# Recognizing a helix and a strand on S-adenosylmethionine decarboxylase

A surface that mixes small nonpolar side chains, charged groups and exposed backbone asks a binder to cover the first while finding polar partners for the rest. Such a site, spanning helices and a neighbouring strand of S-adenosylmethionine decarboxylase from Actinomycetes, faced a 90-residue minibinder. All structures and binding outcomes described here came from computation, not experiment.

Target sequence: MLDFDFSGTHVIADVYDIEPQAVSDESRIVAALAEGITRSGATICGMQTKRFEPAGFTAMFLLSESHVSVHTYPDQNSLFFDAFTCGSRCNPERVIDHLIAALGECSHRVEIIKRGGPGEIYTRTAA

Starting binder: QRPSLLSEEELESFEELVRAAPGESPDEAVDRAAEELRRLYPDLSEELFARQVREMREAVRDNPDNSAELAFAQLAAFHGLYEDELERRQ

In silico complex, binder last:
């Protein structure tokens, strides 16, 4: 009896200094995310994208295990990423690894947060 | 180990594959895609292949308004599944 029902792994990433053609390549980004999601052990239930003027898009994946999202900023050669999977079975780090590989040369900052565990939690109280 | 990625040619092929034929239903499109995926990934075990096709069909049925975009994502997911299988064999 090792798993908590209320637990998960959250990967949050900022990616910058992306080559202009890579950050605008919706098909490659969506494919890399889908490849990484499968290799993480998660299952894609749905996806939606929204394209913005003059540039940029958001992709949101609904997973059986929770979600993955990206938000691109082509005019700044940057994007935001987050992936969350419930439980301990999936490895959402594989999703960001696939995305970074697909973007090629870039800089990134990744935070990995274990949620629902016994660690310290900042609690806000009502006034 | 760095991930093996779909090539530009593979991405274009998947984009073409998900374009609906005139009069084609979502289920017919999934059947057509599944036939092509079997050819592309002949070494994928029948169990994993059948499970992934079932999941793709369910996802497409549940999301009728963006089924082509979702089908493209599901095709890319097959590549990831195949890479996992290759790693397990090695």
């Amino acid at each position: 009896m090792l798993d908590f029902d209320f637990s998960g792994t959250h990967v949050i990433a900022d990616v910058y200094d992306i080559e202009p053609q890579a950050v605008s390549d919706e098909s490659r980004i969506v494919a890399a995310l889908a490849e990484g999601i499968t290799r993480s052990g998660a299952t894609i239930c749905g996806m939606q994208t929204k394209r913005f003027e003059p540039a940029g898009f958001t992709a949101m994946f609904l997973l059986s295990e929770s979600h993955v999202s990206v938000h691109t900023y082509p005019d700044q050669n940057s994007l935001f990423f987050d992936a969350f999977t419930c439980g301990s079975r999936c490895n959402p780090e594989r999703v960001i690894d696939h995305l970074i590989a697909a973007l090629g040369e870039c800089s990134h900052r990744v935070e990995i947060i274990k949620r629902g565990g016994p660690g310290e939690i900042y609690t806000r109280t009502a006034a | 180990q760095r991930p093996s990625l779909l090539s530009e040619e593979e991405l274009e092929s998947f984009e073409e594959l998900v374009r609906a034929a005139p009069g084609e239903s979502p289920d017919e499109a999934v059947d057509r895609a599944a036939e092509e995926l079997r050819r592309l990934y002949p070494d994928l075990s029948e169990e994993l292949f059948a499970r992934q096709v079932r999941e793709m069909r369910e996802a497409v049925r549940d999301n009728p308004d963006n089924s082509a975009e979702l089908a493209f994502a599901q095709l890319a997911a097959f590549h990831g599944l195949y890479e996992d299988e290759l790693e397990r064999r090695q």

The binder's fourth helix lay across the site, with F72 against target S27, V30 and A31. Binder N63, N66 and Q74 hydrogen-bonded to the backbone of target C45, M47 and I44, respectively, while the N-terminal segment reached target R28 and H98. Each mutant was compared with the baseline, the best design up to that point.

## E8D/G80A/D84E

The E8D/G80A/D84E mutant was predicted to stabilize the complex and became the baseline. Binder D8 kept the salt bridge to target R28 without the longer glutamate's close approach to target D25, a like charge. Where G80 had scarcely reached the target, alanine packed against E35 and T38, and it also favors helices more than glycine does. Binder E84 preserved the packing and salt bridge with target R39. Relieved repulsion and fuller packing could both have contributed.

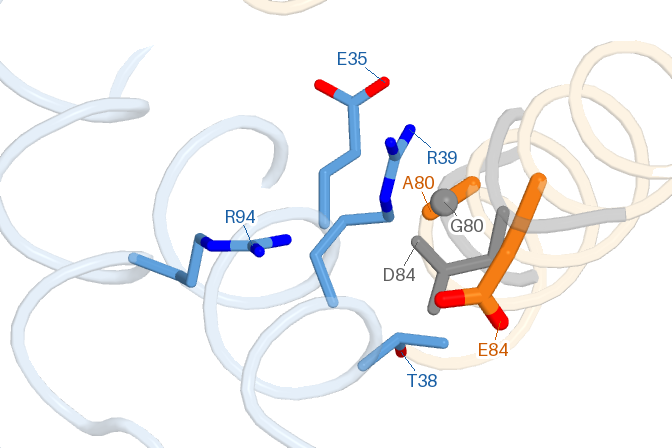
G80A and D84E near target E35, T38 and R39, with old side chains gray, new ones orange and target residues blue. Here and below, any dashes link polar atoms that lie close in one sampled model; the discussion ignores those that don't recur across predictions.

## L6A/E69Q

L6A/E69Q was also predicted to stabilize the complex, and both mutations were kept. Binder L6 had packed on target E35 and hydrogen-bonded to R28 through its backbone; A6 made backbone hydrogen bonds to both. Binder Q69 retained the hydrogen bond to target T49 and added packing there. Binder L5 and L11 gained contacts with target H98 and A31, respectively, suggesting that the smaller residue let the N-terminal segment settle closer.

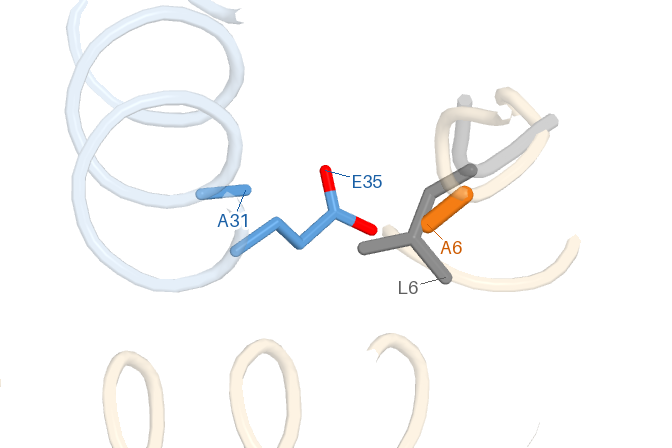
L6A beside target A31 and E35.

## F72H/A77Q/A80D

F72H/A77Q/A80D was predicted to destabilize the complex severely and was discarded. No reliable binding pose emerged, so any explanation rests on the baseline's contacts. Histidine offered a smaller, more polar ring to the patch around target V30 and A31, glutamine added bulk near A34 and T38, and aspartate brought negative charge toward E35. Any of these could have been costly.

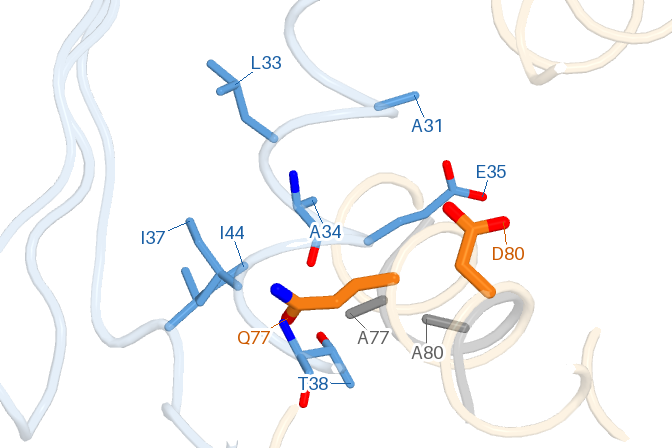
A80D and A77Q, overlaid on the baseline pose, near target A34, E35 and T38.

## R54E/H79R

A large predicted destabilization ruled out R54E/H79R. Binder R79 replaced histidine's hydrogen bond to target E35 with packing and a salt bridge, but also came close to the positively charged target R39. The binder shifted: its E12 gained a salt bridge to target R28, while P3 lost its packing on target D97, H98 and A101. Position 54 had no persistent target contact in either form, though its charge reversal may have mattered. New salt bridges did not ensure a better interface.

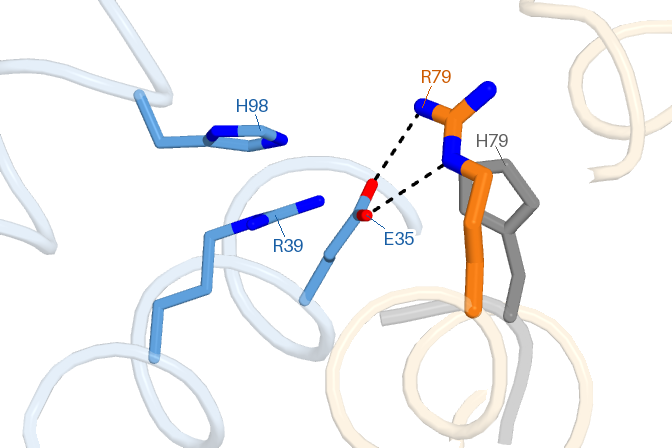
H79R with target E35, R39 and H98.

## D8N/A80E

D8N/A80E was predicted to destabilize the complex strongly, leaving the baseline in place. Neutral N8 lost the salt bridge to target R28 and found no lasting substitute. Binder E80 packed only on target R39, whereas alanine had also touched E35 and T38. Binder L5, Q69 and L81 lost packing too. The missing ion pair and an acid placed near target E35 were both plausible causes.

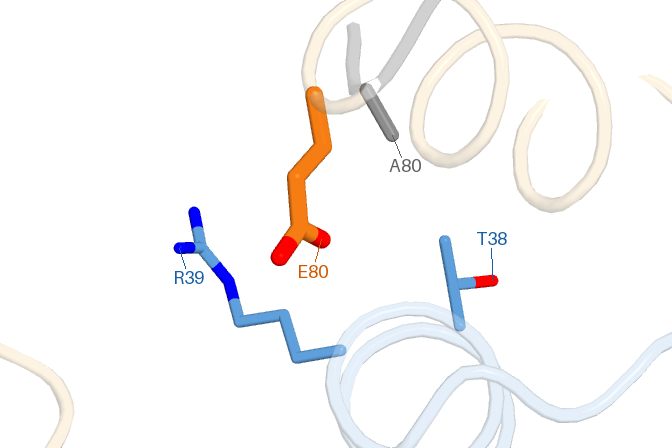
A80E near target T38 and R39, with the baseline binder overlaid on the mutant's pose.

## L11Q/N63M

L11Q/N63M was rejected, with a steep predicted loss of stability and no dependable pose. Binder L11 had packed against target R28 and A31, and N63 had hydrogen-bonded to the backbone of target C45. The mutations put a polar amide at a packing position and a nonpolar chain at a hydrogen-bonding one, probably a poor match in each case.

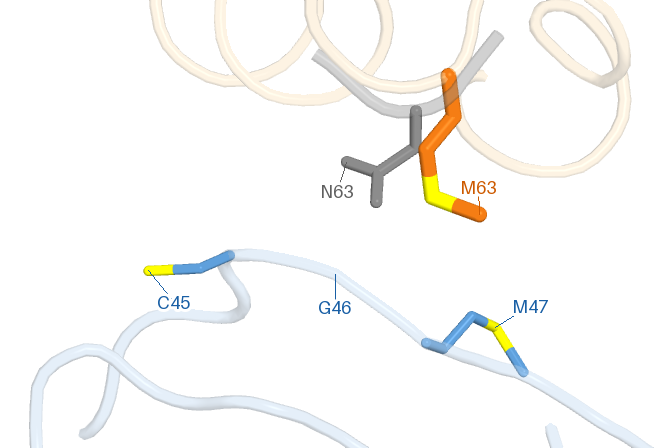
N63M, overlaid on the baseline pose, beside target C45, G46 and M47.

## E55Q/L81V

Predicted to stabilize the complex, E55Q/L81V became the next baseline. Binder residue 55 only grazed target T43, whether as glutamate or glutamine, and shortening L81 to valine reduced its packing on target T38 to a marginal touch. These contacts did not explain the gain.

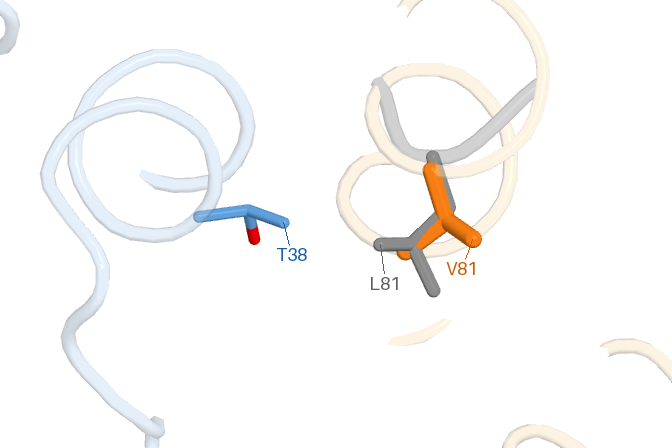
L81V beside target T38.

## N63R/A77E/E84Q

For N63R/A77E/E84Q, the prediction was a greatly destabilized complex with no credible pose, and the baseline stood. Arginine can donate hydrogen bonds, but may have been too long to reproduce binder N63's bond to the target C45 backbone. E77 introduced bulk and charge near target A34 and T38, while Q84 removed a negative charge beside target R39.

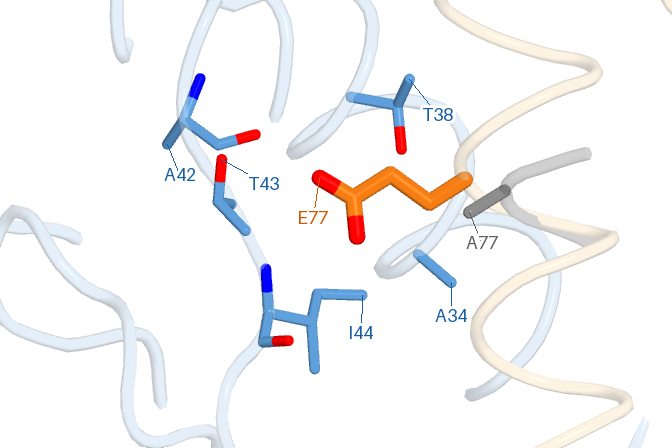
A77E, overlaid on the baseline pose, near target A34, T38 and I44.

## L70M/A76G/A77Y

L70M/A76G/A77Y was predicted to destabilize the complex sharply and was dropped; it could not be placed with confidence. Binder L70 had packed on target G46 and M47, and methionine offered a more flexible replacement. G76 removed the methyl group that had met target A31 and probably weakened the helix. Tyrosine was the third larger residue at position 77 to appear in a poor mutant, hinting at limited room, although none was tested alone.

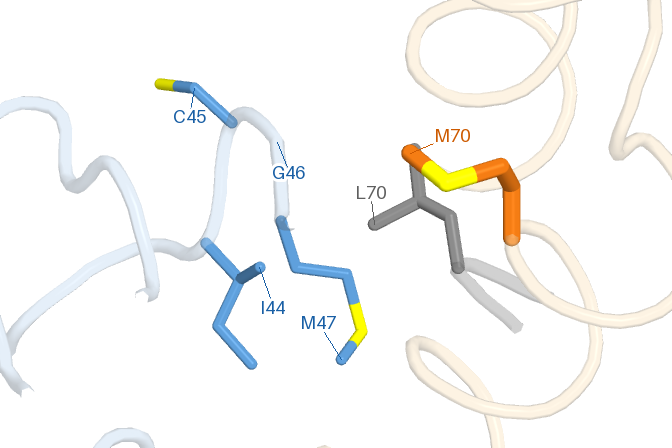
L70M, overlaid on the baseline pose, against target I44 through M47.

## L11Y/L70R/E87Y

The complex was predicted to be heavily destabilized by L11Y/L70R/E87Y, which gave no trustworthy pose and was set aside. Y11 put a large ring where leucine had fitted against target R28 and A31. R70 brought charge to the packing site on target G46 and M47, and Y87 could not preserve glutamate's salt bridge to target R39.

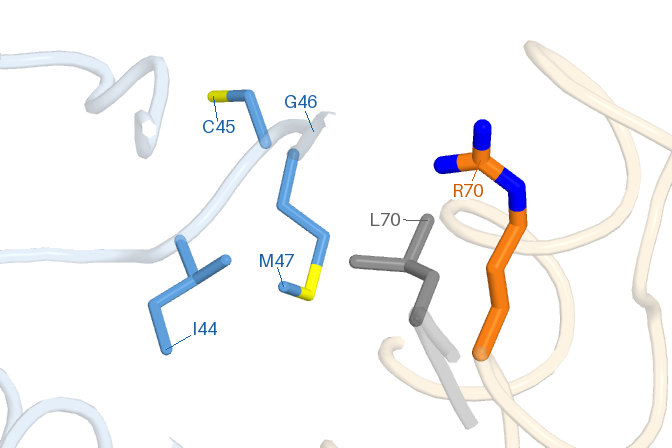
L70R, overlaid on the baseline pose, against target I44 through M47.

## F72D/H79R

F72D/H79R brought another large predicted destabilization and was not retained. Its pose was uncertain. Aspartate could hardly replace binder F72's broad nonpolar surface against target S27, V30 and A31, and burying a carboxylate there would cost hydration. R79 again displaced the histidine that hydrogen-bonded to target E35, and may again have approached R39.

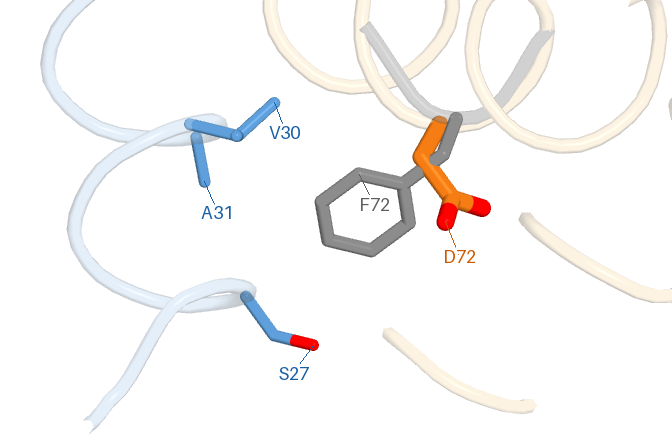
F72D with target S27, V30 and A31.

## L5V/L11F

L5V/L11F was predicted to destabilize the complex markedly, produced no reliable pose and went no further. Valine may have been too short to match binder L5's packing on target H98, A101 and A102, while F11 may have crowded target R28 and A31. Both positions stayed hydrophobic, which suggested that shape mattered as well.

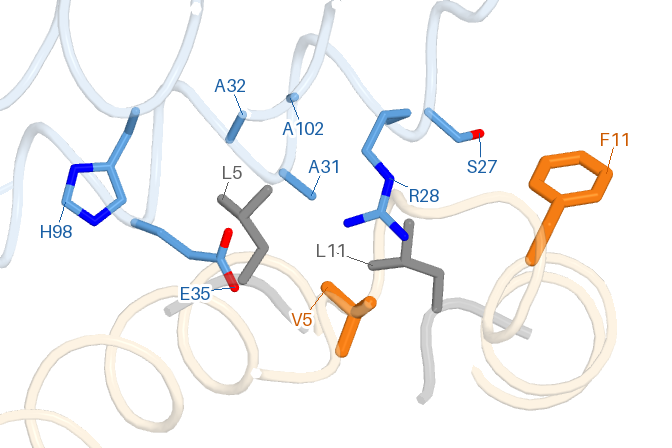
L5V and L11F, overlaid on the baseline pose, near target R28, A31, H98 and A102.

## L11F/Q55M/E84F

The baseline also survived L11F/Q55M/E84F, whose complex was predicted to be far less stable and lacked a convincing pose. The recurrence of F11 added to the suspicion that a ring fitted poorly against target R28 and A31. However, F84 also removed an acid beside target R39, and M55 changed a marginal contact with target T43, so the cause remained unresolved.

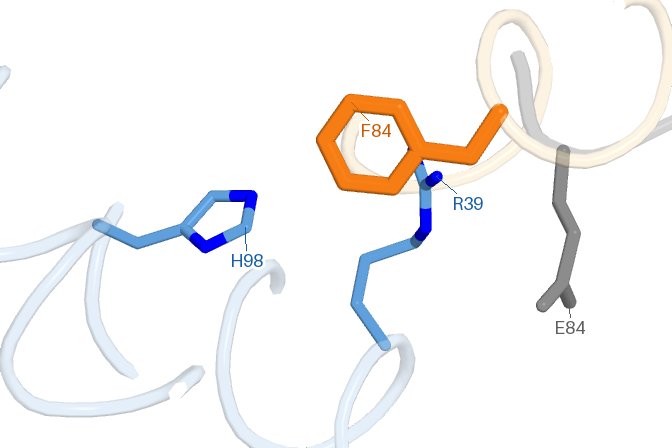
E84F, overlaid on the baseline pose, near target R39 and H98.

## Q55D/Q69T

Q55D/Q69T was predicted to destabilize the complex substantially and was abandoned, with no dependable pose. Binder Q69 had both packed against and hydrogen-bonded to target T49. Threonine can hydrogen-bond too, but it has less reach and is less suited to a helix. D55 restored a negative charge near target T43, with an unknown share in the result.

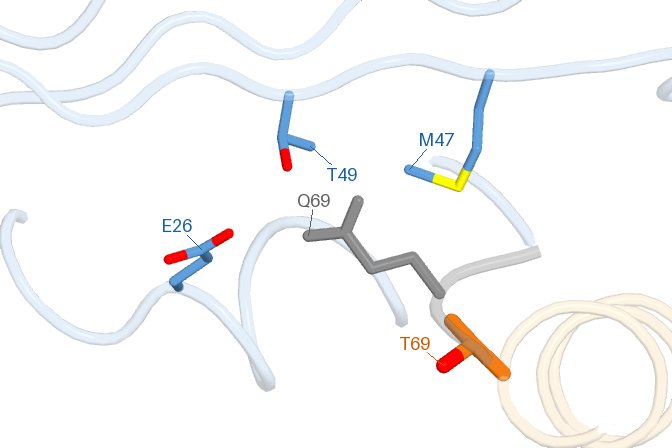
Q69T, overlaid on the baseline pose, near target M47 and T49.

## V30T/L70I

V30T/L70I was predicted to stabilize the complex and was adopted as the baseline. Binder residue 30 made no consistent target contact before or after. I70 kept the packing on target G46 but lost that on M47, while binder Q55 now packed on target T43. Isoleucine's different branching may have adjusted the fit along the strand, though the contacts offered no clear explanation.

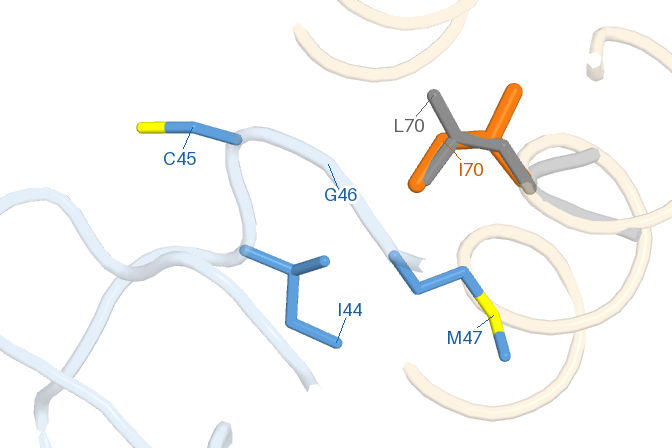
L70I against target I44 through M47.

## L17I/E24M

A severe predicted destabilization eliminated L17I/E24M, for which no pose could be trusted. Neither binder position had been in steady contact with the target, so the interface contacts could not account for the loss. A disturbance of the binder's own fold was one possibility.

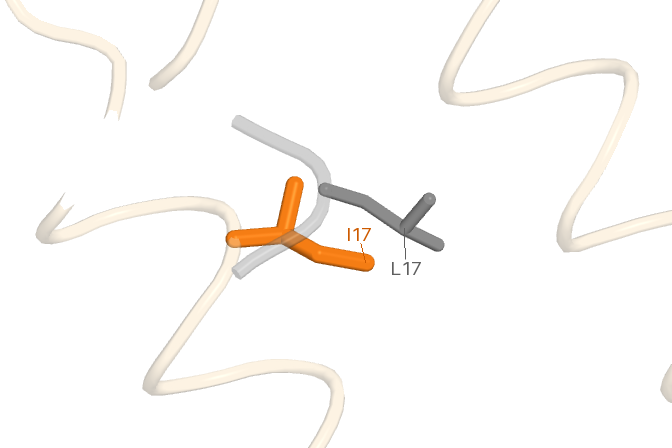
L17I, overlaid on the baseline pose, with no target residue close enough to be drawn.

## The resulting design

The best design carried L6A/E8D/V30T/E55Q/E69Q/L70I/G80A/L81V/D84E. Its complex was predicted to be far more stable than the starting one, with a confidently modelled interface.

Final binder: QRPSLASDEELESFEELVRAAPGESPDEATDRAAEELRRLYPDLSEELFARQVRQMREAVRDNPDNSAQIAFAQLAAFHAVYEEELERRQ

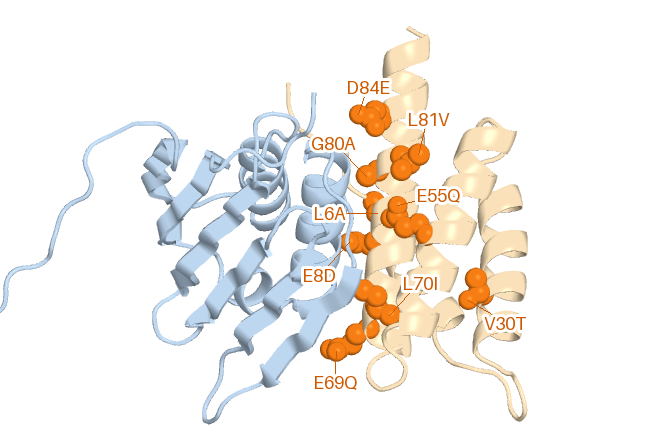
The final complex, with the target pale blue, the binder pale orange and side chains that differ from the start as orange spheres.

## What this target asks of a binder

Because mutations came in groups, preferences at single positions remained inferences. Against the target helix bearing A31 and T38, the predictions favored a large nonpolar ring at binder position 72, leucine at 11, and small alanines at 76, 77 and 80. Along the strand and its adjoining loop, they favored isoleucine at 70, glutamine at 69 facing target T49, and retention of the amides N63, N66 and Q74 as partners for the target backbone.

Around this core, the favored design paired D8 with target R28, E15 with S27, H79 with E35, and E84 and E87 with R39. Binder P3 and L5 covered the target helix bearing H98 and A101, while A6 presented its backbone to target R28 and E35.

The predictions disfavored mutants with charge at binder positions 70, 72 or 80, larger residues at 77, aromatic or polar residues at 11, arginine at 79, or loss of the amide at 63 or the acids facing target R28 and R39. Overall, they favored modest changes that preserved close packing and kept polar groups paired.